# Replacements in a minibinder against RQC P-site tRNA stabilizing factor

The starting design is a helical, 88-residue minibinder set against the RQC P-site tRNA stabilizing factor from Eubacteriales. All structures and binding outcomes here are computed, and none has been measured.

Target sequence: MIIDGNEGDNMRLDKYLKVSRIIKRRTVAKEACEGGRVSINDKIAKPSTDVKEGDIIEITFATRKLKARIINIAEHVRKENAKEMYEILEGVEDRE

Starting design: EEEEEEGFYDTIKKIDMKELDKFVKLLADVVKKGKVSKKARKKLKKMFKGYSPNAIEFVMEGYAERYAKKYGVDEDDLLDAFDKVYDQ

Folding the sequences together gives this model.
Amino acid sequence: MIIDGNEGDNMRLDKYLKVSRIIKRRTVAKEACEGGRVSINDKIAKPSTDVKEGDIIEITFATRKLKARIINIAEHVRKENAKEMYEILEGVEDRE
Amino acid sequence: EEEEEEGFYDTIKKIDMKELDKFVKLLADVVKKGKVSKKARKKLKKMFKGYSPNAIEFVMEGYAERYAKKYGVDEDDLLDAFDKVYDQ
Repeated sequence: MIIDGNEGDNMRLDKYLKVSRIIKRRTVAKEACEGGRVSINDKIAKPSTDVKEGDIIEITFATRKLKARIINIAEHVRKENAKEMYEILEGVEDRE
Repeated sequence: EEEEEEGFYDTIKKIDMKELDKFVKLLADVVKKGKVSKKARKKLKKMFKGYSPNAIEFVMEGYAERYAKKYGVDEDDLLDAFDKVYDQ
């Protein structure tokens, strides 16, 4: 039996959003998905959608949109390292 | 209670970003004081009466880092204060 698996590479979208701290509360992440605010690879996603490295997440907050590529998937990430789980493609600050 | 709550999606569409900024400013004052007074809670909840609290939080989370920098408070403290205002 060969397990060349990715640990946590098939994580639920709502859990990924929480762990990556894109949406801190899992209940809020679940409602955002159910409200059509979150897409994976240009398709509106369910909270239960499995995500993997390379997937493109798009989130439409009120007037701001975040588009990001998933870099890694891990169940336990320290707060200060959470932003390293994804690469922002659009809708980012900032620079000031 | 037979309240007609705005749905998550409808709340996001209706949120006035200028009102959200005022809301977050008051919330930051709560963070700095270290407690949620009854007066502050009533005022904050009145600003978005009838809106889904989760939808308000979702929008806030999209701007939390910017608001935290703007008002000189910790990002997590803002979100924790929000939860205290809505007893979550």

Binder helix 4 makes most of the contacts, with F58 lying among largely nonpolar target side chains. Helix 1 adds F8 and I12 alongside it, while the aspartates of helix 5 face the target's basic R21, K24, R25 and K79. Each variant is compared with the current lead, which at first is the starting design.

## F58Y

Variant F58Y gives a loss in predicted affinity. In helix 4, binder F58 nestles among target I23, V28, A32, R37, I59, T60 and F61, whereas the tyrosine variant cannot be placed reliably. This mostly hydrophobic pocket probably lacks room or a hydrogen-bond partner for the added hydroxyl.

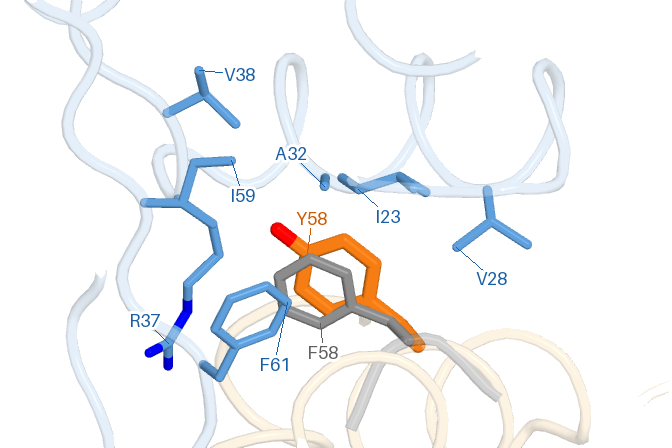
F58Y laid onto the earlier design's pose, with the old side chain gray, the new one orange, and target I23, V28, A32, R37, V38, I59 and F61 blue. Only one of the repeated predictions is pictured each time, with dashes for its possible hydrogen bonds; the discussion ignores those that don't recur across predictions.

## Y63T

Y63T weakens predicted binding. The binder's helix 4 tyrosine rests against target R64 and hydrogen-bonds to target T63 and to the backbone of both residues. With threonine, the binding pose is uncertain. The short, branched side chain is probably unable to reach the same loop.

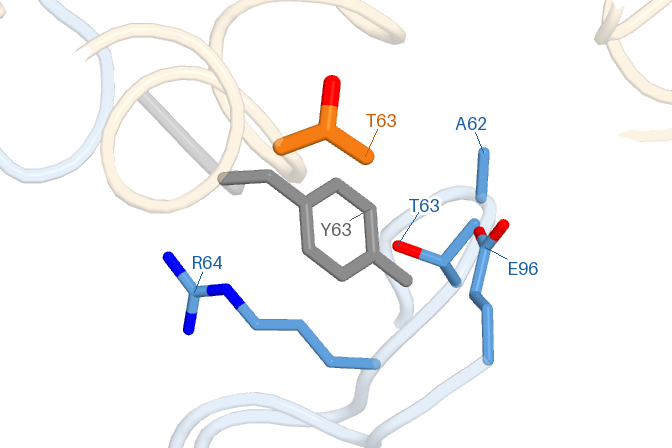
Y63T beside target A62, T63, R64 and E96.

## D83S

One would expect the D83S variant to bind about as tightly as the current lead. Binder D83, in helix 5, forms a salt bridge with target R25, and serine keeps no lasting contact. The bridge seems dispensable, perhaps because binder E57 also pairs with that arginine.

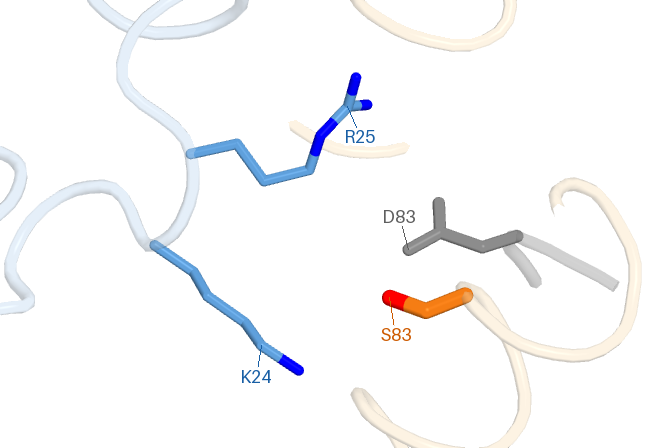
D83S with target K24 and R25.

## E57H

Consider E57H, which is predicted to leave binding much as it is. Histidine at this helix 4 position still lies against target R25 and V28, but the salt bridge to R25 goes, as does the backbone hydrogen bond from binder G62 to target R64. Covering this surface may matter more than carrying a charge.

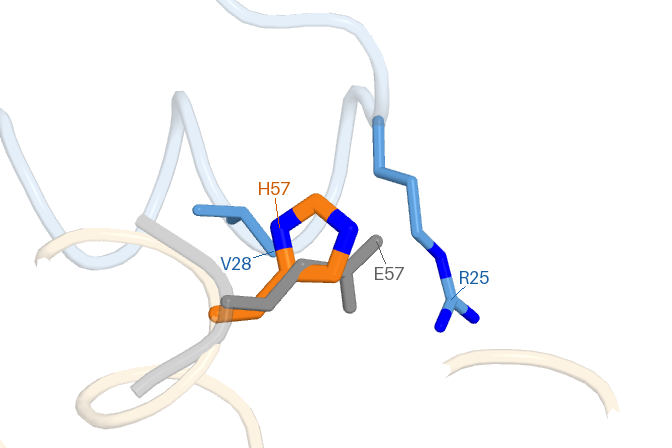
E57H with target R25 and V28.

## F8R

In this model, F8R appears to leave the binder no better or worse at binding the target. Helix 1 gives up the ring's contact with target E31 and A32, and arginine finds no stable partner.

Elsewhere, binder Y9 and L79 gain backbone hydrogen bonds to target R37 and R25 respectively, and binder E75 meets target K24. Binder D76 stops packing against target K79, and binder D80 loses its bridge to target K24. These shifts may offset one another.

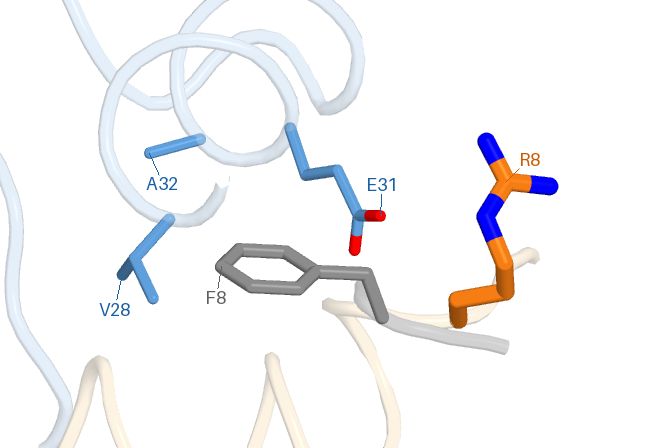
F8R near target V28, E31 and A32.

## G62P

Variant G62P shows a drop in predicted affinity. Binder G62 makes a backbone hydrogen bond to target R64, and no dependable pose emerges with proline. Proline lacks an amide hydrogen and adds a rigid ring, so it probably distorts helix 4 or crowds the target.

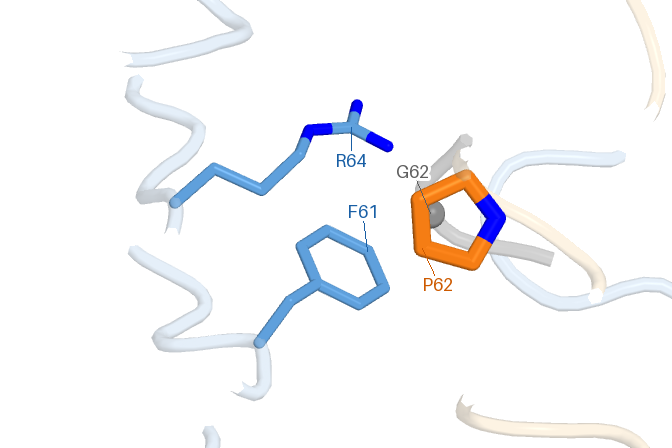
G62P with target F61 and R64.

## V59F

V59F weakens modelled binding. Binder V59, in helix 4, touches target A62, while the phenylalanine variant has no clear placement. A likely reason is that the space beside this target loop fits valine but not an aromatic ring.

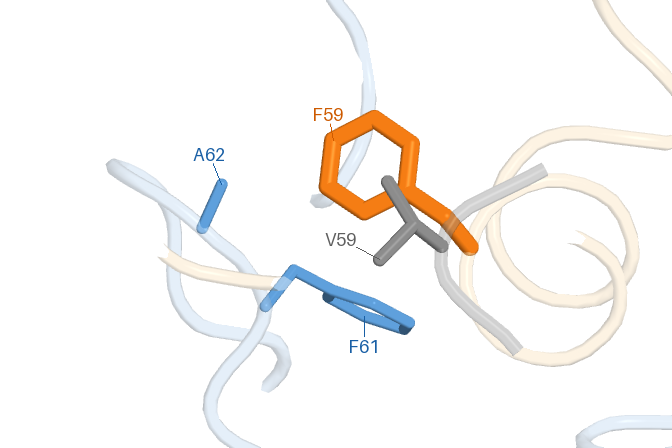
V59F beside target F61 and A62.

## L79F

One would expect the L79F variant to bind more tightly than the current lead, and it is carried forward. Both side chains lie against target K24 from helix 5, but the flat ring may cover the lysine's hydrocarbon stem better. The gain comes even though binder Y63 loses its hydrogen bonds to the backbone of target T63 and R64.

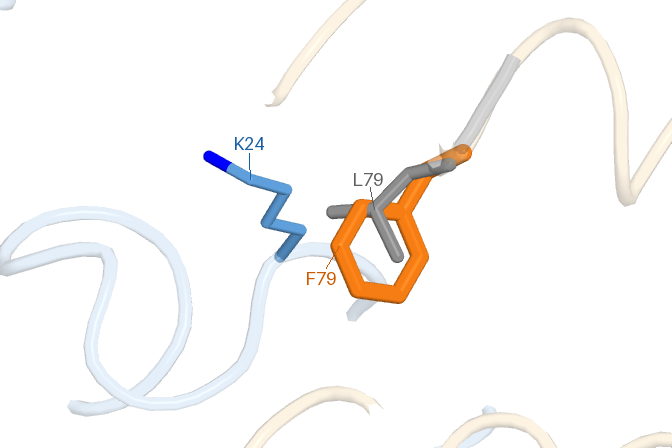
L79F with target K24.

## F8T

Consider F8T, which has little effect on computed binding and is not kept. Threonine loses the helix 1 contact with target E31 and A32, while binder Y63 regains its hydrogen bonds to the backbone of target T63 and R64. One change may compensate for the other.

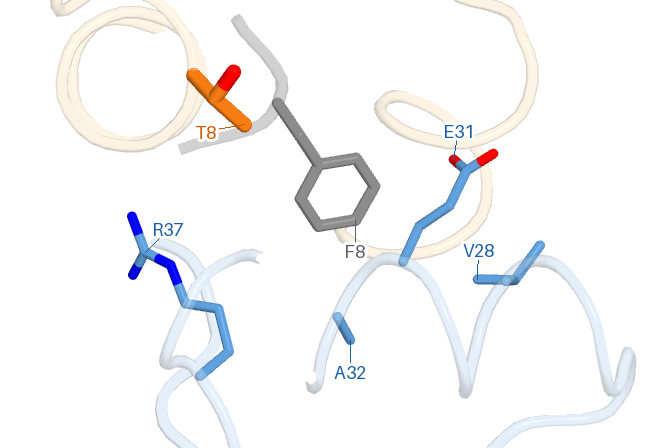
F8T near target V28, E31, A32 and R37.

## E61S

In this model, E61S appears to leave the binder far better at binding the target, and it joins L79F in the current lead. The helix 4 glutamate presses against target I23 and K24 and hydrogen-bonds to the K24 backbone. Serine only grazes target I22, I23, K24 and F61, and binder Y63 recovers its bonds to the backbone of target T63 and R64.

Those bonds also return with F8T, without a gain, so they are unlikely to be the whole reason. A long, charged side chain may be costly to bury against this partly hydrophobic surface, and serine would relieve that cost. A residue can make several contacts and still be a liability.

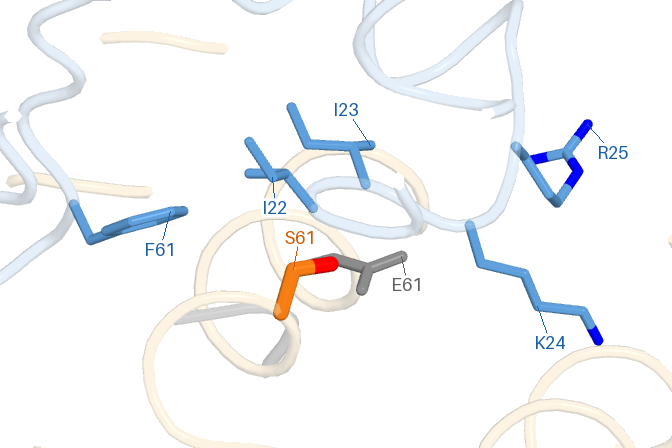
E61S with target I22, I23, K24, R25 and F61.

## R66E

Variant R66E comes out level in predicted affinity and is not adopted. In helix 4, arginine forms a salt bridge with target E93. Glutamate bridges to target R64 instead but sits near the like charge of E93, and binder I12 loses touch with target A62. With both charges nearby on the target, the reversal seems an even trade.

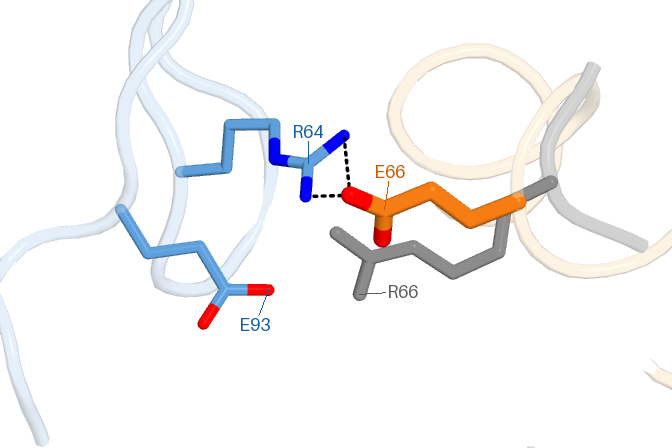
R66E with target R64 and E93.

## Y9E

Y9E improves predicted binding and enters the current lead alongside L79F and E61S. In helix 1, tyrosine simply leans on target R37. Glutamate keeps that contact, adds a salt bridge to the arginine and reaches target G35. Binder Q88 also gains a hydrogen bond to target R25. The new charge pair is a plausible source of the gain.

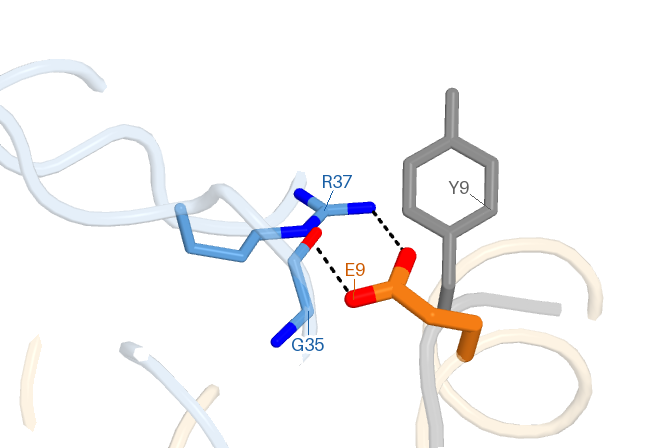
Y9E with target G35 and R37.

## R66E in the presence of Y9E

One would expect R66E, now made on the lead containing Y9E, to bind about as tightly as that lead. Here binder R66 pairs with target D94 but lies close to the positive target R64. Glutamate exchanges both interactions for a bridge to R64. Again neither charge seems preferred, and arginine stays.

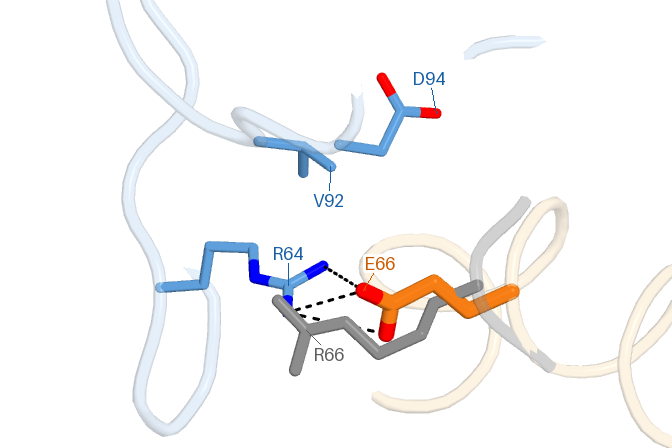
R66E with target R64, V92 and D94.

## I12V

Consider I12V, which leaves predicted binding essentially alone. The shorter helix 1 side chain still meets target R37 but no longer reaches target A62, and binder Q88 stops packing against target R25. These contacts appear to contribute little, and the lead retains isoleucine.

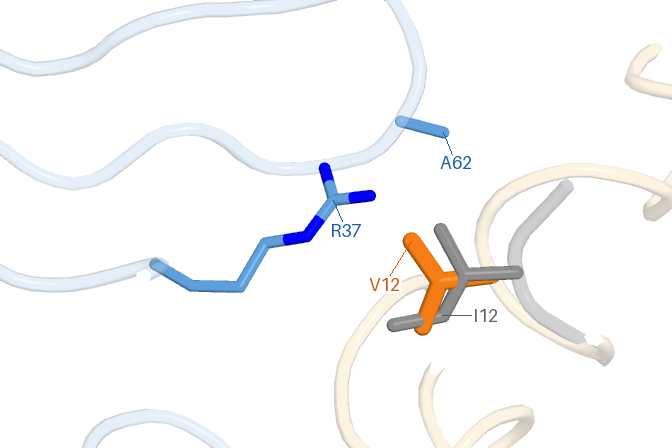
I12V with target R37 and A62.

## Q88E

In this model, Q88E appears to leave the binder worse at binding the target. The binder's C-terminal glutamine lies against target R25 and hydrogen-bonds to it, whereas glutamate holds no persistent contact despite its complementary charge.

Binder D83 picks up a bridge to target R25, and binder R66 is no longer close to the like charge of target R64. However, binder N54 loses its hydrogen bond to target R25, and binder D80 its bridge to target K24. The losses seem to outweigh the gains, and glutamine is kept.

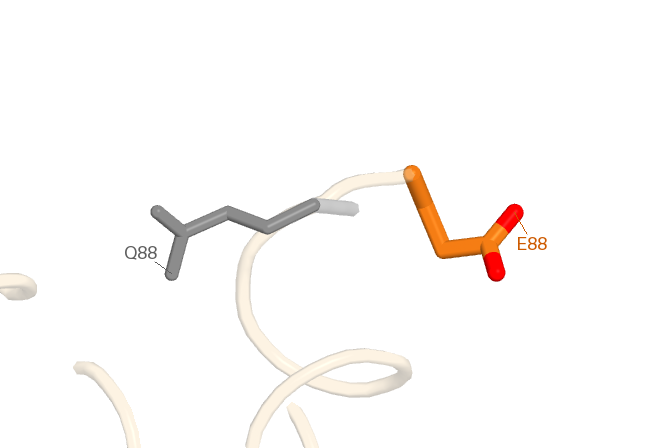
Q88E with the old binder laid onto the new pose and no target residue close enough to draw.

## F8L

Variant F8L brings a large loss in predicted affinity. Leucine in helix 1 still touches target E31 but not A32, and binder N54 and Q88 both lose their hold on target R25.

Loss of the ring cannot alone explain this, since arginine and threonine are tolerated here in earlier leads. The present lead may depend more on F8, or leucine may shift the pose, but the contacts do not settle the matter.

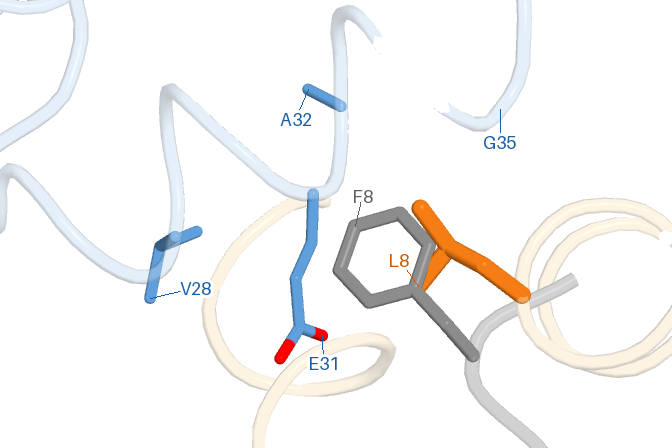
F8L near target V28, E31, A32 and G35.

## E6M

E6M has no appreciable effect on predicted binding and is not kept. The position lies in a loop near the binder's N-terminus, where neither side chain engages the target consistently, which probably explains the indifference.

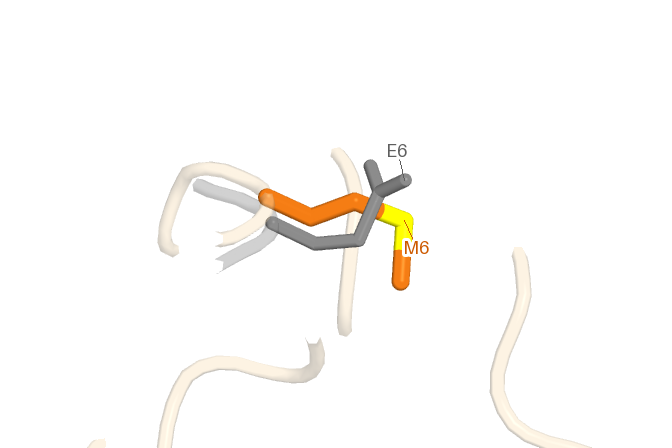
E6M, with no target residue close enough to draw.

## Y9E/E61S/L79F

The best design overall carries Y9E/E61S/L79F. It is predicted to bind far better than the starting design, and its interface is modelled with confidence.

Final design: EEEEEEGFEDTIKKIDMKELDKFVKLLADVVKKGKVSKKARKKLKKMFKGYSPNAIEFVMSGYAERYAKKYGVDEDDLFDAFDKVYDQ

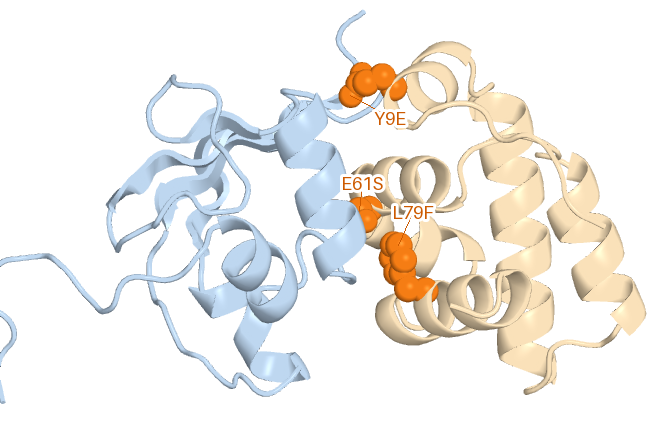
The whole final complex, with the target pale blue, the binder pale orange and the Y9E/E61S/L79F side chains as orange spheres.

## What this target wants from a binder

The predictions favor an interface built on binder helix 4, with phenylalanine at 58 in the hydrophobic pocket, a compact valine at 59, glycine at 62, and tyrosine at 63 reaching target T63 and R64. At binder position 61, a small, neutral serine is strongly preferred to glutamate.

Around this core, they favor an aromatic ring at binder position 79 against target K24, an acid at 9 opposite target R37, and glutamine at 88 beside target R25. Binder N54 and the helix 5 aspartates supply further polar contacts. Binder positions 6, 12, 57, 66 and 83 each tolerate the one replacement tried, so not every salt bridge appears necessary.

The predictions argue against a ring hydroxyl at binder position 58, aromatic bulk at 59, proline at 62, threonine at 63, glutamate at 88 and leucine at 8. Although this face of the target is rich in basic residues, added negative charge appears to help only where it can form a well-placed pair.